Variants of a nanobody against ribosome-binding factor A

The starting design is a 113-residue nanobody that lies across a helix and a neighbouring strand of ribosome-binding factor A from Chloroflexota, using all three CDR loops and part of its framework. All structures and binding effects here come from computation, not measurement.

Target sequence: MPMTVRQQRVAELLFQELSVLIANELADPRLSMVQVTQVNVSRDLRNVSVYVSHDDNSVSKREMLQGLRNAAPYLRRQIAERSLLRAVPELSFHYDDSPERAARVDALLRQIAAERAASASGHSNTGHSTGGHAAPPQVQ

Starting binder sequence: DVQLQASGGGSVQAGGSLRLSCVASQNILIFKYMGWYRQVPGSQRERVALIVRDSIAYAGSVEGRFTISRDNAKNSIYLQMNNLKPEDSAVYYCRAFDGLKYWGQGTQVTVSS

Co-folded model of the target and the binder:
Amino acid sequence: MPMTVRQQRVAELLFQELSVLIANELADPRLSMVQVTQVNVSRDLRNVSVYVSHDDNSVSKREMLQGLRNAAPYLRRQIAERSLLRAVPELSFHYDDSPERAARVDALLRQIAAERAASASGHSNTGHSTGGHAAPPQVQ
Amino acid sequence: DVQLQASGGGSVQAGGSLRLSCVASQNILIFKYMGWYRQVPGSQRERVALIVRDSIAYAGSVEGRFTISRDNAKNSIYLQMNNLKPEDSAVYYCRAFDGLKYWGQGTQVTVSS
Repeated sequence: MPMTVRQQRVAELLFQELSVLIANELADPRLSMVQVTQVNVSRDLRNVSVYVSHDDNSVSKREMLQGLRNAAPYLRRQIAERSLLRAVPELSFHYDDSPERAARVDALLRQIAAERAASASGHSNTGHSTGGHAAPPQVQ
Repeated sequence: DVQLQASGGGSVQAGGSLRLSCVASQNILIFKYMGWYRQVPGSQRERVALIVRDSIAYAGSVEGRFTISRDNAKNSIYLQMNNLKPEDSAVYYCRAFDGLKYWGQGTQVTVSS
């Protein structure tokens, strides 16, 4: 279902506030490169899903998410103090693997294009990959 | 395709000032955030300053000395660096995010004692 205007506005506010809080207010070194990529807010405004990633791979997804869960009571307190929300939202943290998925799709598309270029230059439309293996479209 | 062009680095004496610029190839209003990072060779990049919508955050080591700003008309962000210290020496990178992560090429800042 589409988000309401109020859900959307609260999500934008929390995106901004959580991004700053996580960047500046947490002492845990495992979280120094963590970034918020998306925030979704439930219709009743009581549950907030926070999607995160980091630029480097020096900290595992599990360690990062555990650090954020450990920080959740502090983050909730800061949200309560800084926002006009009547109820303190519950925070859930999720790893955003969208950049990794996008990179895999792009690599696959380049592989398919290379295979098609090789087929086109070597044979008129055989409908086949080299070596006798036909590769159906693998990307929707 | 988004491109970010960072400039303004150079050599200064401790206590000096520099102003870094980052020009985007697209309207910067599309970005959910932009910021400055720095890296000393052999170390991980660290976040220096960040603009998220209307909020700004700084690393504790630069707060009070550095100021990030934005000029929407020039598709640019800036980092004014005052009271520079030798430990501020690094390659500085600008960054933007619109759902995908973008990095500019670095600009070297060298602060001598």

Numbering runs sequentially along each chain, not by an antibody scheme. Binder Lys32, Val52, Arg53, Ser55 and Ala57 cover the target helix from Phe15 to Asn24. Binder Tyr33, Tyr37, Arg47 and Phe97 meet the target from Ser32 to Thr37, which includes the strand, while binder Arg95 and Lys101 form salt bridges with target Asp55. Each candidate is built on the best design so far, called the template.

Candidate 1. Does swapping binder valine 52 to lysine weaken or strengthen the predicted association with the target?

Result: It weakens it greatly. Val52, in CDR2, rests against target Phe15, Gln16 and Ser19, and the lysine variant has no reliable placement. A long, charged side chain probably fits poorly in this close, partly nonpolar spot.

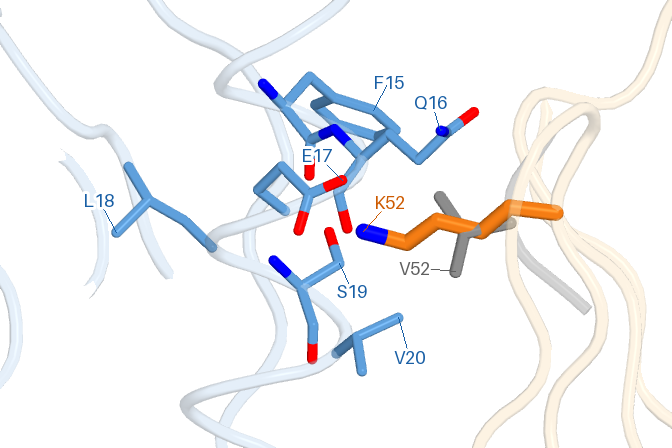
Valine 52 to lysine, overlaid on the template's pose near target Phe15, Gln16 and Ser19, with the old side chain gray, the new one orange and target residues blue. Here and below, any dashes link polar atoms that lie close in one sampled model; a bond that most other predictions lack is treated as absent in the text.

Candidate 2. Is the variant with serine 55 to threonine and arginine 95 to isoleucine predicted to be the better binder?

Result: No, predicted far worse. Binder Ser55 hydrogen-bonds to target Gln16, and binder Arg95, in CDR3, bonds to target Gln35 and Asp55. No dependable complex emerges. Isoleucine cannot replace arginine's polar bonds, but either swap could contribute.

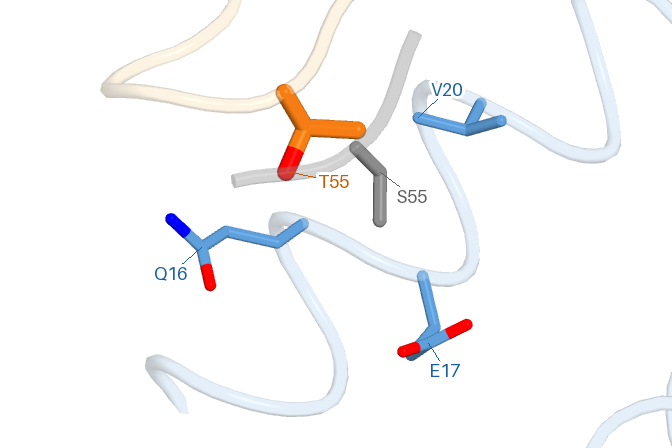
Serine 55 to threonine beside target Gln16, Glu17 and Val20.

Candidate 3. Is any binding penalty expected from binder tyrosine 33 to asparagine with valine 52 to alanine?

Result: Yes, a large one. Tyr33, in CDR1, lies against target Gln35 and hydrogen-bonds to it, while binder Val52 covers the helix. The variant's position is uncertain. Shortening both plausibly removes packing from strand and helix together, in unknown shares.

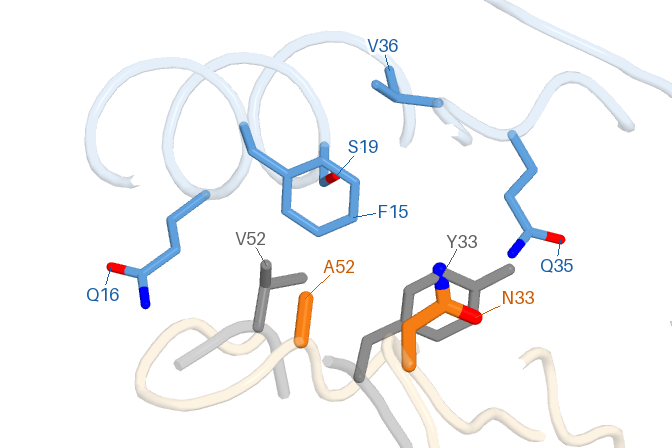
Tyrosine 33 to asparagine and valine 52 to alanine, with target Phe15, Gln16, Ser19, Gln35 and Val36.

Candidate 4. Does binder serine 55 to threonine with alanine 59 to valine weaken or strengthen the modelled association?

Result: It weakens it. In CDR2, Ser55 sits against target Gln16 and Ala59 only grazes target Asn24. Both swaps add a branch near the backbone, which may crowd the loop, but there is no trustworthy pose and neither is tested alone.

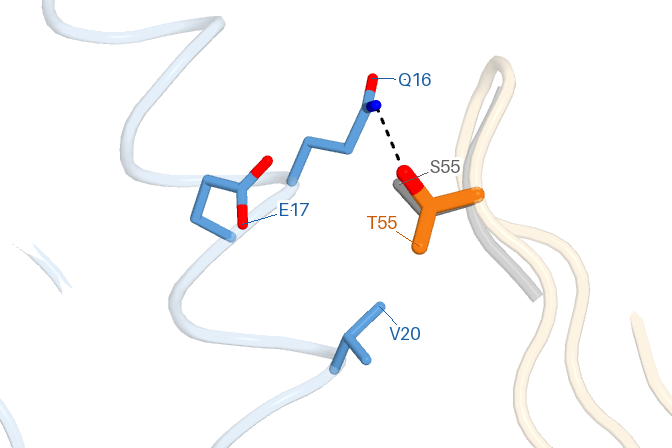
Serine 55 to threonine near target Gln16, Glu17 and Val20.

Candidate 5. Is the variant with tyrosine 33 to tryptophan and tyrosine 58 to asparagine predicted to be the better binder?

Result: Yes, predicted better. Binder Trp33 still lies against target Gln35, now reaches Phe15, and hydrogen-bonds to the Val36 backbone instead of Gln35. Binder position 58 loses its backbone hydrogen bond to target Asn24, binder Arg53 leaves target Phe15, and binder Arg95 loses its bond to target Gln35. The larger ring, bridging helix and strand, may outweigh these losses, though the swaps are not separated. Both enter the template.

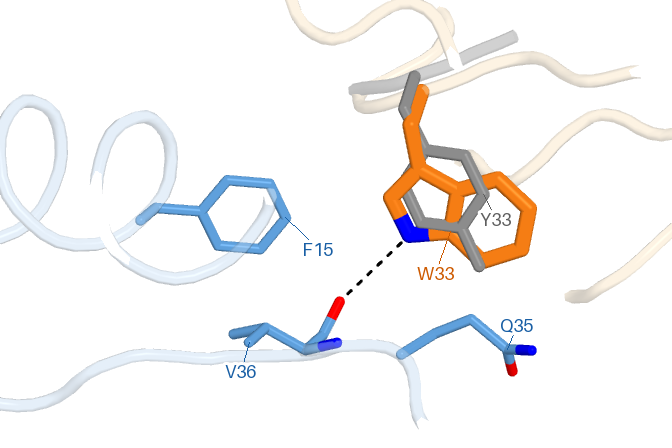
Tyrosine 33 to tryptophan among target Phe15, Gln35 and Val36.

Candidate 6. Is there any computed binding penalty from binder leucine 50 to serine?

Result: Yes, a heavy one. Leu50, in CDR2, only brushes target Ser19 and Ala23, yet the serine variant finds no convincing pose. Such light contacts do not explain the loss; leucine's nonpolar bulk may support neighbouring binder side chains.

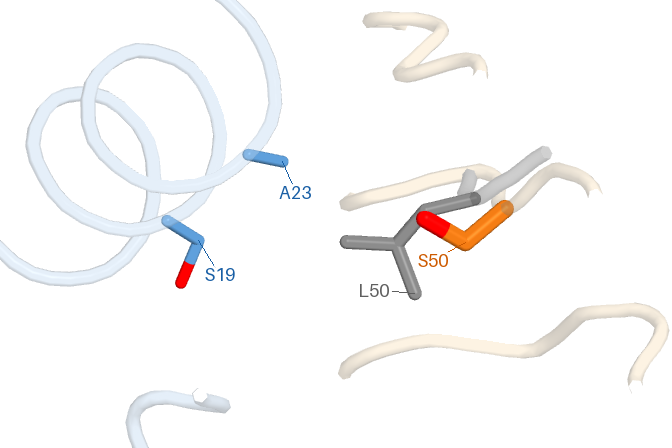
Leucine 50 to serine opposite target Ser19 and Ala23.

Candidate 7. Does binder arginine 95 to alanine weaken or strengthen the predicted association?

Result: It weakens it sharply. Arg95 forms a salt bridge with target Asp55, and with alanine the complex is no longer well defined. This lone swap suggests that arginine's charge, reach or both matter.

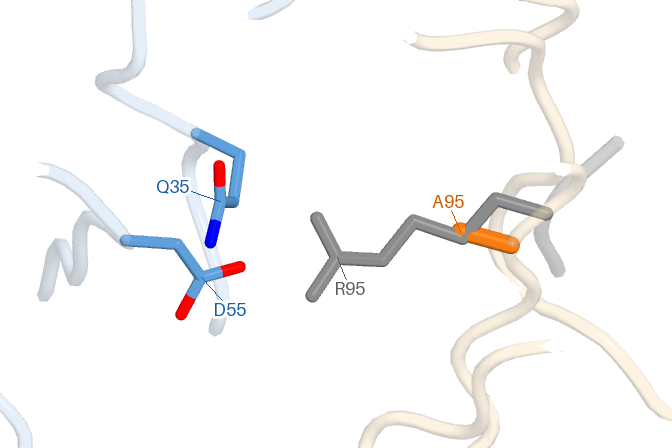
Arginine 95 to alanine with target Gln35 and Asp55.

Candidate 8. Is the valine 52 to leucine variant predicted to be the better binder?

Result: No, predicted far worse. Valine's fit against target Phe15, Gln16 and Ser19 gives way to an uncertain placement. Leucine is also nonpolar but longer, so size and shape appear to count here.

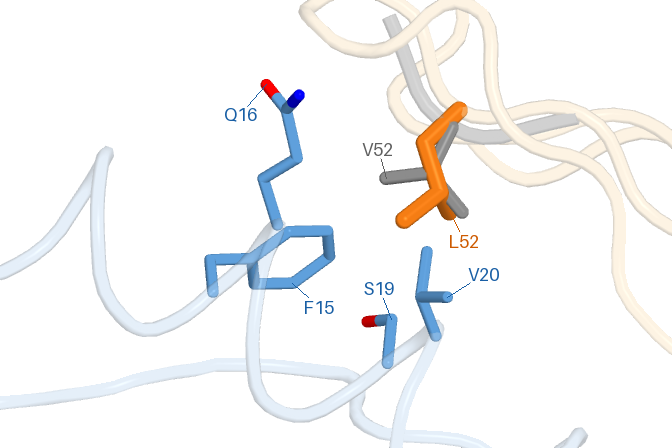
Valine 52 to leucine, overlaid on the template's pose by target Phe15, Gln16, Ser19 and Val20.

Candidate 9. Is any binding penalty predicted from binder valine 52 to isoleucine with alanine 57 to valine?

Result: Yes, a large one. Both positions press on the target helix, Val52 around its Gln16 and Ala57 at its Asn24, and the variant cannot be placed reliably. Extra bulk at either may hold CDR2 off the surface.

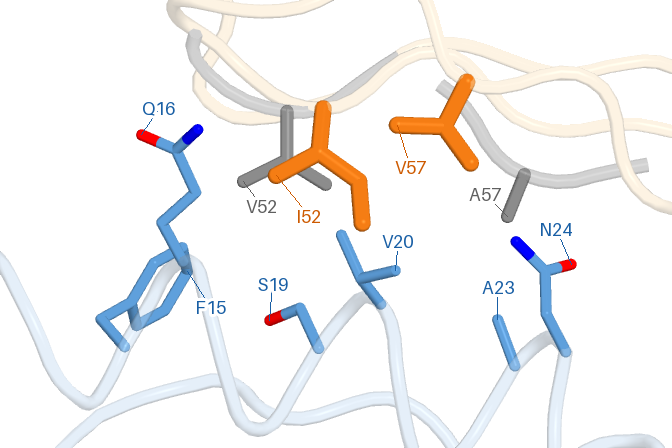
Valine 52 to isoleucine and alanine 57 to valine along target Phe15, Gln16, Ser19, Val20, Ala23 and Asn24.

Candidate 10. Does binder valine 52 to phenylalanine weaken or strengthen the computed association?

Result: It weakens it severely. An aromatic ring might seem a good partner for target Phe15, but no credible pose replaces valine's packing. The likeliest reading is that the ring needs more room than the helix leaves.

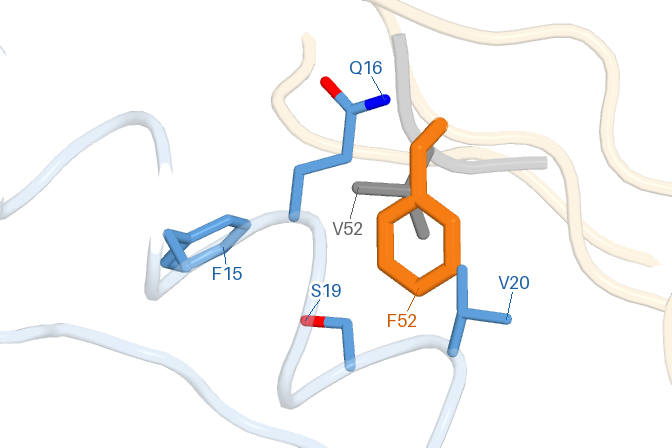
Valine 52 to phenylalanine, overlaid on the template's pose by target Phe15, Gln16, Ser19 and Val20.

Candidate 11. Is the isoleucine 56 to threonine variant predicted to be the better binder?

Result: Yes, predicted better. This CDR2 residue merely skims target Val20 before and after, so its contacts do not explain the gain. Threonine keeps the branched shape while being smaller and more polar, which may suit the loop. Thr56 joins the template.

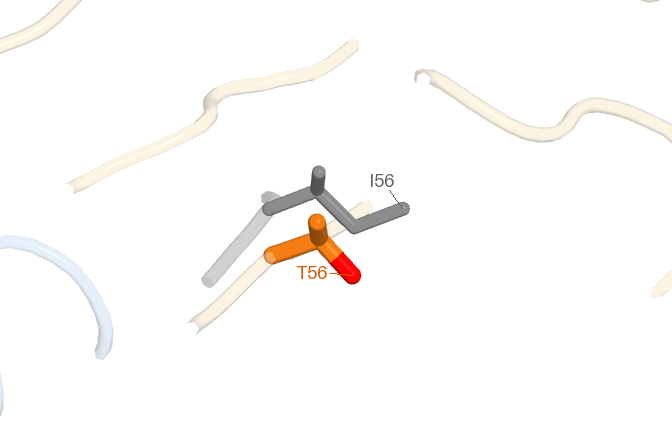
Isoleucine 56 to threonine, with no target residue near enough to draw.

Candidate 12. Is any binding penalty expected from binder aspartate 54 to glutamate?

Result: None, and no bonus either. Asp54 grazes target Gln16, whereas Glu54 makes no lasting contact, and binder Val52 loses its packing against target Ser19. Keeping the charge at this peripheral CDR2 position apparently changes little. The template retains Asp54.

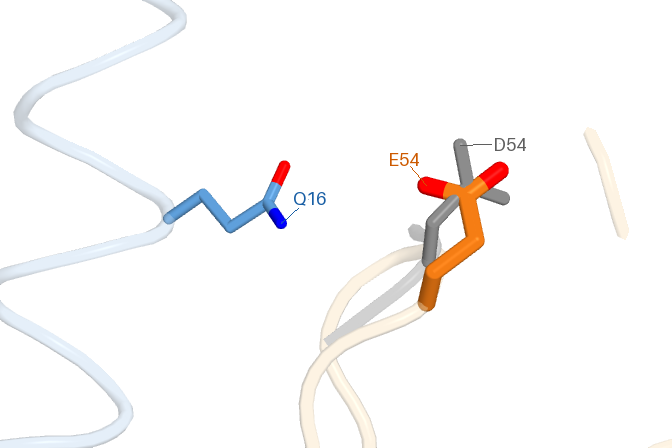
Aspartate 54 to glutamate near target Gln16.

Candidate 13. Does binder leucine 50 to tyrosine with alanine 57 to valine weaken or strengthen the modelled association?

Result: It weakens it greatly. In this template, Leu50 rests on target Ser19, and Ala57 fits against target Val20 and Asn24, its backbone hydrogen-bonding to the latter. The variant has no clear docking position. Crowding is plausible from either swap.

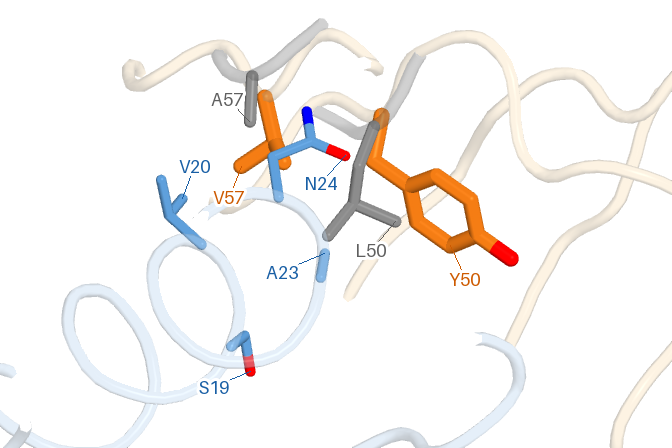
Leucine 50 to tyrosine and alanine 57 to valine, overlaid on the template's pose by target Ser19, Val20, Ala23 and Asn24.

Candidate 14. Is the lysine 101 to aspartate variant predicted to be the better binder?

Result: Yes, predicted better. Lys101, in CDR3, touches target Gln35, hydrogen-bonds to target Ser53 and pairs with target Asp55. Asp101 holds no steady contact, but the binder shifts and its framework Trp103 settles against target Pro136. That packing of ring on ring may repay the lost bonds. Asp101 joins the template.

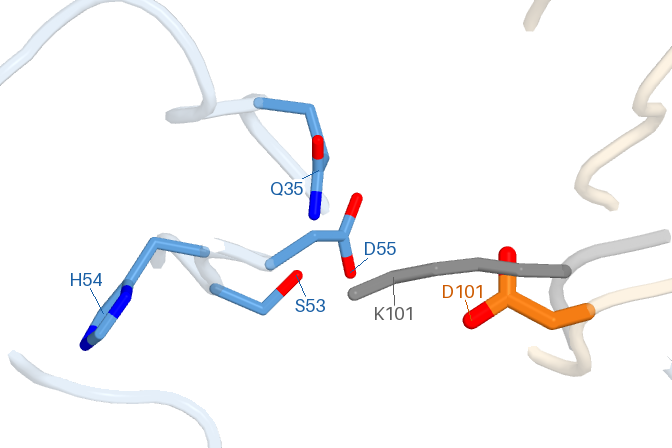
Lysine 101 to aspartate near target Gln35, Ser53, His54 and Asp55.

Candidate 15. Is there any computed binding penalty from binder tryptophan 33 to serine?

Result: Yes, a large one. Serine keeps none of tryptophan's contacts with target Phe15, Gln35 and Val36. Binder Arg95 also gives up its salt bridge to target Asp55 and leans on target Gln35. The large ring thus seems to organise its surroundings as well as supply contacts.

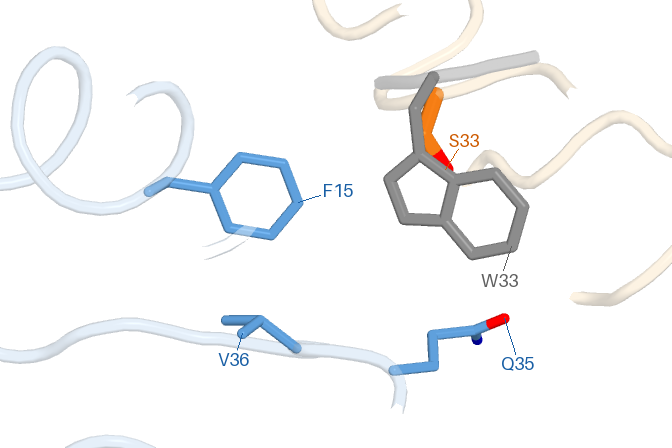
Tryptophan 33 to serine with target Phe15, Gln35 and Val36.

Candidate 16. Does binder arginine 95 to asparagine weaken or strengthen the predicted association?

Result: It weakens it sharply. Here Arg95 hydrogen-bonds to target Gln35 and pairs with target Asp55, and the variant yields no reliable complex. Asparagine is polar but short and neutral, so polarity alone appears insufficient.

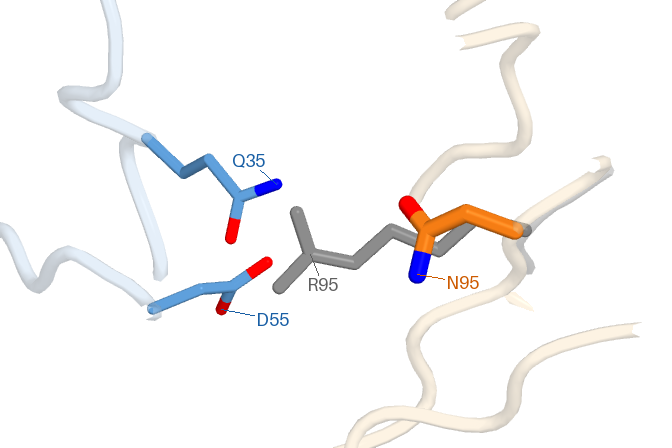
Arginine 95 to asparagine with target Gln35 and Asp55.

The best design is candidate 14, predicted to bind far better than the start, with a confidently modelled interface. It carries tyrosine 33 to tryptophan, isoleucine 56 to threonine, tyrosine 58 to asparagine and lysine 101 to aspartate.

Its sequence: DVQLQASGGGSVQAGGSLRLSCVASQNILIFKWMGWYRQVPGSQRERVALIVRDSTANAGSVEGRFTISRDNAKNSIYLQMNNLKPEDSAVYYCRAFDGLDYWGQGTQVTVSS

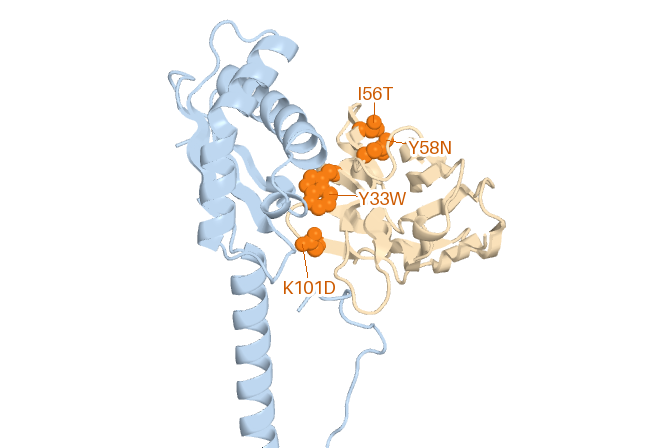
The final complex, with the target pale blue, the binder pale orange and side chains that differ from the start as orange spheres.

Against this target, the predictions favor a large aromatic at binder position 33, where tryptophan spans target Phe15 and Gln35, and a long, positive arginine at 95 to reach target Asp55. Along the helix they favor compact Val52 and nonpolar Leu50 on the binder, with small Ser55 and Ala57, though the evidence for those two comes from paired swaps. They also prefer binder Thr56 and Asp101, which have little direct contact. Framework contacts, not tested by swaps, complete the interface: binder Tyr37, Gln44 and Arg47 meet target Met33, Asp56 and Ala23 respectively, and binder Tyr93 and Trp103 lie against the target's Pro136 and Pro137 segment.

The predictions argue against longer or bulkier side chains at binder position 52, serine at 33 or 50, shorter neutral residues at 95, and probably added bulk at 55 or 57.